Antibody Fv edits against a DUF596 domain-containing protein

The target is a DUF596 domain-containing protein from Gammaproteobacteria. Its binding site is a mostly helical surface with adjoining loops, where hydrophobic patches lie among charged residues.

Target sequence: MLLCCRDSEEFKEIVEWSQGLAVDALWLSVCKTFSCEGYNDRKRIFLQVLAELILEGRVFLANGDRLKGDVVEQIAAFDSAWPAEQDTDEALFWITKDGVSWVPGGLVWVYKDGTEVWT

Starting Fv: VH: QVQLPESGPRLVKPSETLSLTCSVSGESISSDDYSWTWIRQHPGKGLEWIGNIRSDGTTYYSPSLKTRLTISIDTSKNQFYLRLNSATAADTAVYYCARRSSKYDGRPGGHIGMDVWGQGTTVTVSS VL: DIVMTQSPLSLPVTPGEPASISCRSSQSEDLQNLVHFYDWYLQKPGQSPQLLIYLASRRFSGVPDRFSGSGSGTYFTLKISRVEAEDVGVYYCMQVWKLTYTFGQGTKVEIK

The predicted pose of the binder on its target:
Amino acid sequence: MLLCCRDSEEFKEIVEWSQGLAVDALWLSVCKTFSCEGYNDRKRIFLQVLAELILEGRVFLANGDRLKGDVVEQIAAFDSAWPAEQDTDEALFWITKDGVSWVPGGLVWVYKDGTEVWT
Amino acid sequence: QVQLPESGPRLVKPSETLSLTCSVSGESISSDDYSWTWIRQHPGKGLEWIGNIRSDGTTYYSPSLKTRLTISIDTSKNQFYLRLNSATAADTAVYYCARRSSKYDGRPGGHIGMDVWGQGTTVTVSS
Amino acid sequence: DIVMTQSPLSLPVTPGEPASISCRSSQSEDLQNLVHFYDWYLQKPGQSPQLLIYLASRRFSGVPDRFSGSGSGTYFTLKISRVEAEDVGVYYCMQVWKLTYTFGQGTKVEIK
């Protein structure tokens, strides 16, 4: 599995494609960039990219308010809530096929000047 | 200055409950930036994590201790607590409380880790 | 069940020389590309532990720049470029994985 974090070209491509956009765009960018990888590998890569963005201060997660807990807790919440592949809606990342919203929080992009883009 | 003195009985009999208090001074325990941690160190051994609690009551426990362990918090007293049921000689250790910071947003001064520790208190489980 | 294995367990040093401590996680190889939730702590004689390094490589405030952390996957290293007498004590690595915190067994650093 490729190291998707830090200075990788894949990480830069994913950020360029998804910057300023919602969490579903981040997922789709991972899926496009790693299209030859299996679903579970793409999930792990997504969580790695998300953790790196939070650690670098480029995003934070919010559900009305900023999510509580540190990056470890927030990634664990995503991992725990993530539905089985057969239950996911291909077009609506946020919702299972049964219409259940599962995502713990949405992305807020943070820029060097302190500007926040709420998605 | 933030300080985290531990207190409680230094001798506990086998099968009884080991109970400790961590008193937080110099800041509010209610901050969303922190979680509050218990760690122990057995005689001549290394550090062992026991569990964490946030001010909203959310807890995370060591799997090895979970069935006997309760961590609780009282924000009005600025204290958090350790309760370990059915104590045995294997629970003899120095017990520390610590602050785990979650002040990370990529800005100067931010970090993630156990950045403030108490002085530790020795608890002996013996008849 | 994660086990963190440190090497060496005892490290006698001469002041002014470099020192290196390694830590290995028993996590599977498919975690080699995970975010590095690793800390390093120092417990000086008679004192409580203190944070040195967090997130595998970031120095905590006030920690001298002679301390550096690095690593990837399940293998992590703490380096002291030039050991000083005040650096003696027991060094612990720690991993956080799925909300479980695991310390290494410690490396005792002492002056020859």

Numbering is sequential along each chain. All structures and binding outcomes here are computational predictions, not measurements.

Initially, light Phe37, Val96 and Leu99 gather around target Val72, while heavy Arg54 and Arg100 form salt bridges with target Glu73 and Asp70, respectively. Each variant is built from and compared with the parent sequence, meaning the best design so far.

1. Light Leu99Arg replaces a CDR-L3 leucine that rests against target Val72, Glu73 and Ala76. Predicted affinity decreases sharply, and the edit is dropped. No reliable bound arrangement emerges. The partly hydrophobic patch probably accommodates a long, charged side chain poorly, despite the nearby glutamate.

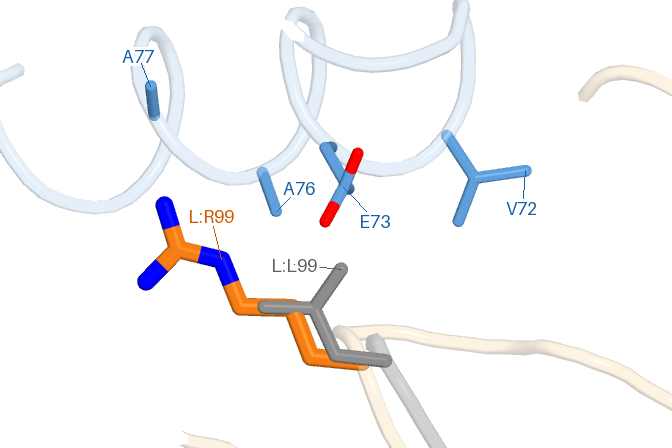
Light Leu99Arg beside target Val72, Glu73 and Ala76, with the old side chain gray, the new one orange and target residues blue. Dashes in these pictures mark polar contacts in a single prediction; the text goes by what most predictions agree on, which may be fewer bonds.

2. Light Asn33Thr and His36Asp alter CDR-L1, where the asparagine grazes target Met1 and Leu3 and the histidine has no lasting contact. Predicted affinity is essentially unchanged, so the parent sequence stays. The Fv shifts: light Thr33 hydrogen-bonds to target Asp79, light Asp36 brushes target Gln48, and heavy Arg54 meets target Gly69. These contacts bring no evident net benefit.

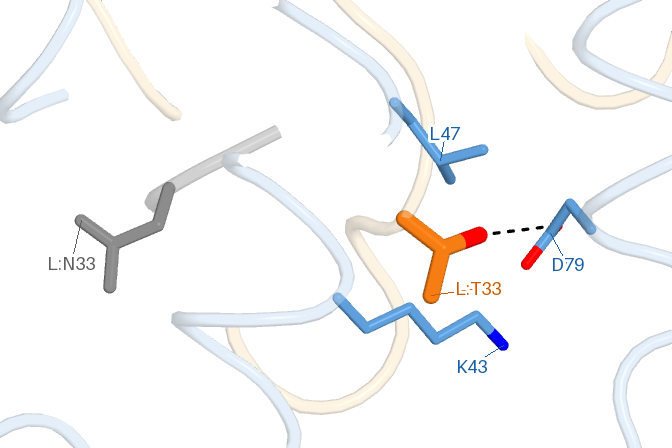
Light Asn33Thr near target Lys43, Leu47 and Asp79, with the old binder overlaid on the new pose.

3. Heavy Tyr60Pro removes a CDR-H2 ring that contacts and hydrogen-bonds to target Glu73, while light Leu34Trp enlarges a residue against target Gln48. Predicted binding holds about level, and neither edit is kept. The proline loses contact, and the tryptophan only skims target Arg44 and Gln48. A shift brings heavy Asp32 against target Lys68, possibly offsetting the loss.

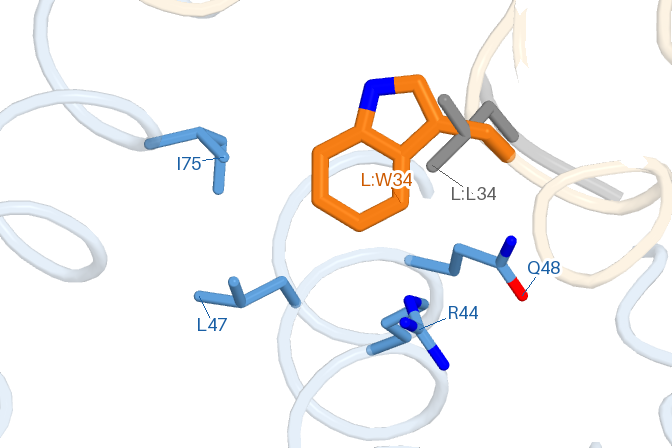
Light Leu34Trp with target Arg44, Leu47, Gln48 and Ile75.

4. Heavy Ser102His changes a CDR-H3 residue touching target Asp70, and light Gln32Phe changes a CDR-L1 residue without a stable partner. The pair is predicted to improve binding and enters the parent sequence. In the shifted complex, heavy His102 covers target Gly69 and Asp70, while light Phe32 only grazes target Gln48. Heavy Asp32 and Arg54 also gain contacts along the target's Lys68–Gly69 stretch. Better coverage of that loop may explain the gain, though neither edit is isolated.

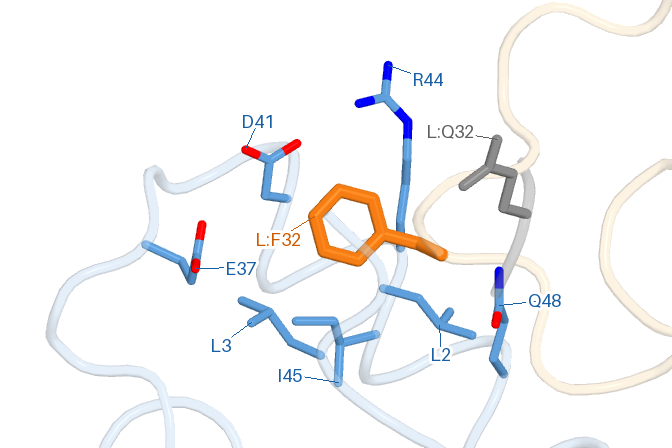
Light Gln32Phe near target Leu3, Arg44, Ile45 and Gln48, with the old binder overlaid on the new pose.

5. Heavy Tyr60Phe removes the hydroxyl beside target Glu73. Light Phe32Arg and Leu34Ile change residues at target Gln48, and light Arg58Ile removes a CDR-L2 positive charge now near target Arg6. Predicted affinity decreases, and the variant is set aside. Heavy Phe60 keeps the contact but loses the hydrogen bond. As the Fv moves, light Arg32 makes a backbone hydrogen bond with target Arg44, light Ile34 meets target Asp79, and light Ile58 is unengaged. The lost bond may contribute, but variant 3 tolerates its loss, so the cause is unclear.

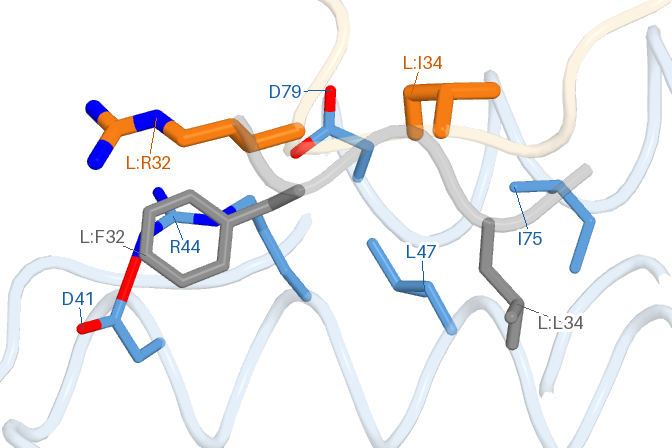
Light Phe32Arg and Leu34Ile near target Arg44 and Asp79, with the old binder overlaid on the new pose.

6. Heavy Tyr104Arg replaces a CDR-H3 ring lying on target Leu55. It comes with light Phe32Tyr, Asn33Ser and Arg58Met, whose old residues respectively graze target Gln48, lack a partner and sit near target Arg6. The combination is predicted to impair binding and is dropped. Heavy Arg104 reaches target Ile54, Gly57 and the Val59 backbone, but also approaches target Arg66, where repulsion may outweigh these gains. The edited light residues make little or no contact, and heavy Arg54 leaves target Lys68.

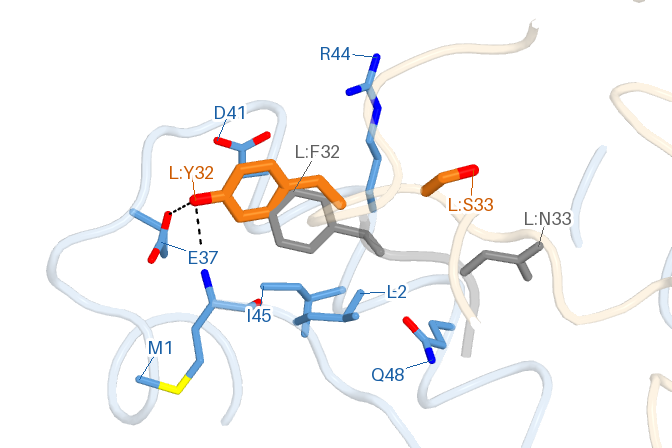
Light Phe32Tyr and Asn33Ser near target Arg44, Ile45 and Gln48.

7. Light Leu99Lys replaces the leucine against target Val72, Glu73 and Ala76. Predicted affinity decreases steeply, leaving the parent sequence in place. As with arginine, the complex cannot be modelled with confidence, suggesting that this patch prefers a compact nonpolar side chain.

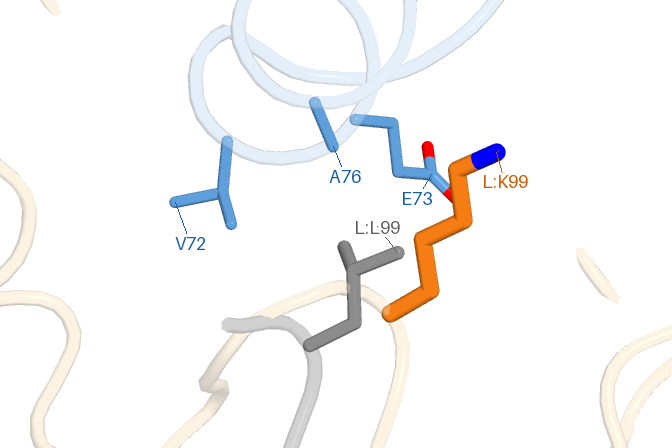
Light Leu99Lys with target Val72, Glu73 and Ala76.

8. Heavy His111Tyr edits a CDR-H3 residue with no persistent target contact. Predicted affinity increases, and the edit is carried forward. The tyrosine settles on target Val72 as the pose adjusts. Heavy Arg107 now hydrogen-bonds to the target Leu55 backbone and touches target Gly57, while heavy Pro108 meets target Arg66. The larger ring likely extends the hydrophobic cluster and helps seat the loop.

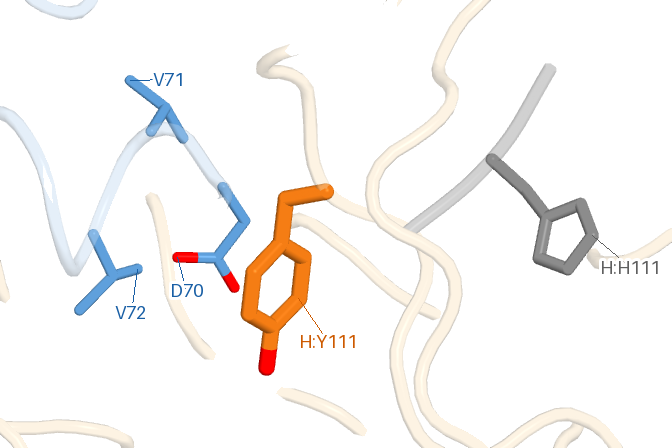
Heavy His111Tyr beside target Asp70, Val71 and Val72, with the old binder overlaid on the new pose.

9. Heavy Tyr111Phe removes a hydroxyl from the ring on target Val72, and light Phe37Tyr adds one to the CDR-L1 ring on target Val71 and Val72. Together they are predicted to impair binding severely, and both are discarded. No dependable pose remains to inspect. Burying a new hydroxyl against the valines could be costly, but so could losing the existing one.

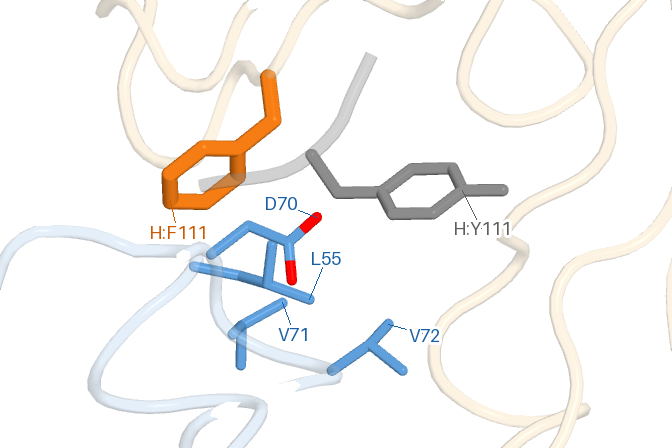
Heavy Tyr111Phe with target Leu55, Asp70, Val71 and Val72.

10. Light Asn33Ile changes a residue that now brushes target Gln48. Predicted affinity stays about the same, and the edit is not kept. The isoleucine only skims target Leu3 and Gln48, probably burying too little surface to matter.

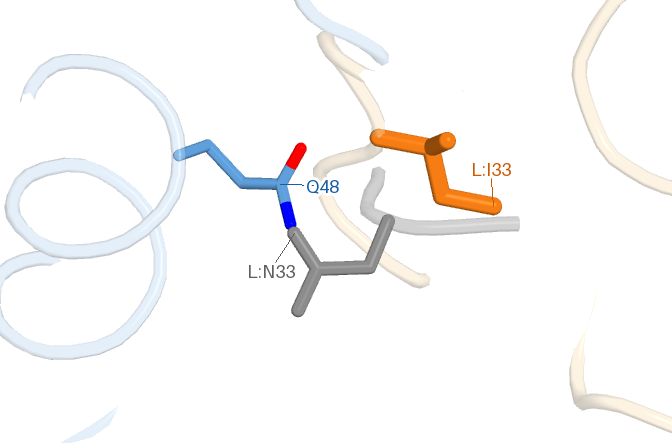
Light Asn33Ile near target Gln48, with the old binder overlaid on the new pose.

11. Heavy Arg107Lys changes the residue touching target Gly57 and the Leu55 backbone, while light Leu99His changes the one on target Val72, Glu73 and Ala76. A large decrease in predicted affinity rules the pair out. The lysine disengages and the histidine barely reaches target Ala76, although a shift brings light Phe32 onto target Asp79. Losing the leucine is a plausible cause given variants 1 and 7, but the lost backbone bond may also count.

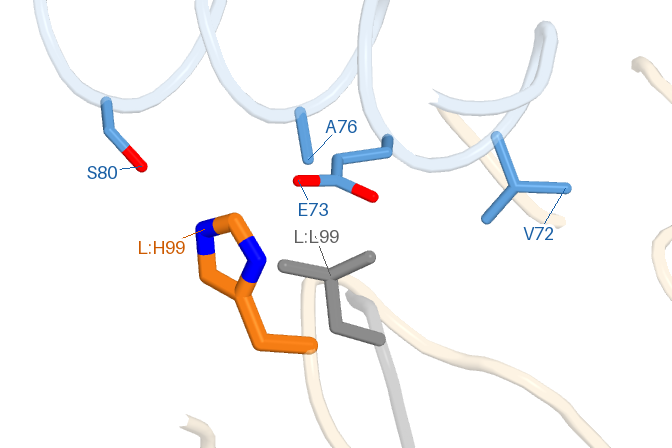
Light Leu99His with target Val72, Glu73, Ala76 and Ser80.

12. Heavy His102Ser, heavy Tyr111His and light Phe32Gln restore starting residues, alongside light Asn33Ser. In the parent sequence, the two heavy residues cover target Gly69, Asp70 and Val72. The phenylalanine now lies against target Leu3, Arg44, Ile45 and Gln48, and the asparagine grazes target Gln48. Predicted affinity decreases greatly, and the variant is dropped. Heavy Ser102 retains only target Asp70, heavy His111 and light Gln32 disengage, and heavy Arg107 loses its backbone bond. A backbone hydrogen bond between light Ser33 and target Gln48 apparently cannot make up for the lost ring packing.

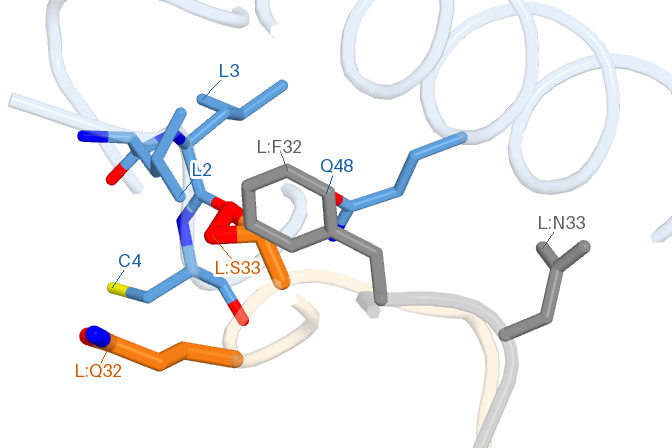
Light Phe32Gln and Asn33Ser near target Leu3 and Gln48, with the old binder overlaid on the new pose.

13. Heavy Tyr34Ala trims a CDR-H1 residue without steady contact. Light Leu31Ser, Phe32Gln and Asn33Thr alter the stretch facing target Leu3, Arg44, Ile45 and Gln48. These edits are predicted to impair binding and are not retained. Heavy Ala34 and light Ser31 have no stable partner, and light Gln32 and Thr33 only brush target Arg44. Reduced CDR-L1 packing is a likely cause, though an indirect heavy-chain effect remains possible.

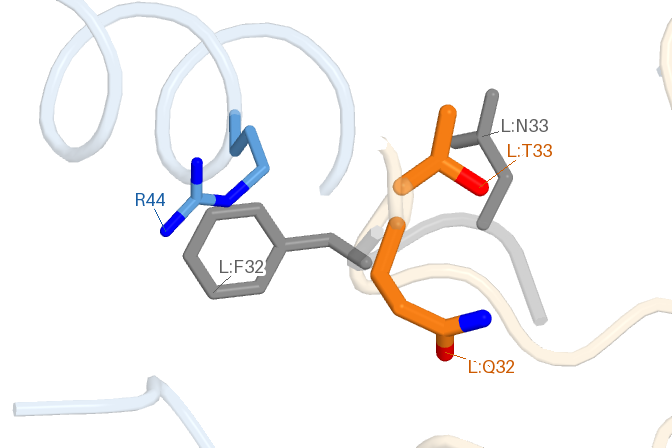
Light Phe32Gln and Asn33Thr near target Arg44, with the old binder overlaid on the new pose.

14. Heavy Gly109Asn adds a side chain where CDR-H3 pairs backbone to backbone with target Val71. Light Asp30Tyr, Leu31Arg and Asn33Ile replace residues that respectively sit near the like-charged target Asp41, rest on target Arg44 and graze target Gln48. Predicted affinity increases, and all four edits are kept. Heavy Asn109 preserves the pairing, hydrogen-bonds to target Arg66 and the Leu67 and Gly69 backbones, and touches target Gln74. Light Tyr30 lies against target Arg44, with which light Arg31 makes a backbone hydrogen bond. Light Ile33 stays peripheral, and light Phe32 gains target Asp7. The polar network and relief of charge repulsion may both help, but their effects cannot be separated.

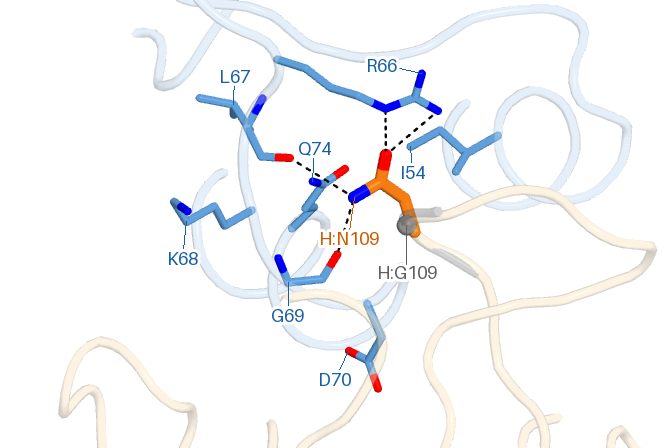
Heavy Gly109Asn with target Arg66, Leu67, Gly69 and Gln74.

Variant 14 is the best design overall, with predicted binding far better than at the start. It carries heavy Ser102His, Gly109Asn and His111Tyr, plus light Asp30Tyr, Leu31Arg, Gln32Phe and Asn33Ile.

Final Fv: VH: QVQLPESGPRLVKPSETLSLTCSVSGESISSDDYSWTWIRQHPGKGLEWIGNIRSDGTTYYSPSLKTRLTISIDTSKNQFYLRLNSATAADTAVYYCARRSHKYDGRPNGYIGMDVWGQGTTVTVSS VL: DIVMTQSPLSLPVTPGEPASISCRSSQSEYRFILVHFYDWYLQKPGQSPQLLIYLASRRFSGVPDRFSGSGSGTYFTLKISRVEAEDVGVYYCMQVWKLTYTFGQGTKVEIK

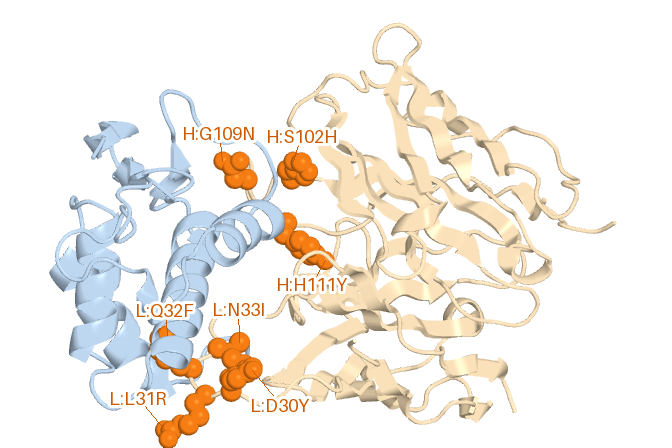
The final complex, with the target pale blue, the binder pale orange and side chains that differ from the start as orange spheres.

The predictions favor a hydrophobic core around target Val72, formed by light Phe37, Val96 and Leu99 and heavy Tyr111. Around it, they favor complementary charges: heavy Arg54, Arg100 and Asp32 opposite target Glu73, Asp70 and Lys68, and light Lys98 opposite target Asp79. In the preferred CDR-H3, heavy His102 and Asn109 follow the target's Arg66–Asp70 loop, while heavy Tyr104 and Arg107 hold the region around target Leu55. In the preferred CDR-L1, nonpolar light Phe32 and Leu34 cover the surface around target Ile45 and Val49, and light position 33 seems to matter little.

The clearest thing to avoid is a positive charge at light position 99. Combined edits also argue, less conclusively, against histidine there, against exchanging the ring types of heavy Tyr111 and light Phe37, and against polar replacements for light Phe32 or an arginine beside target Arg66.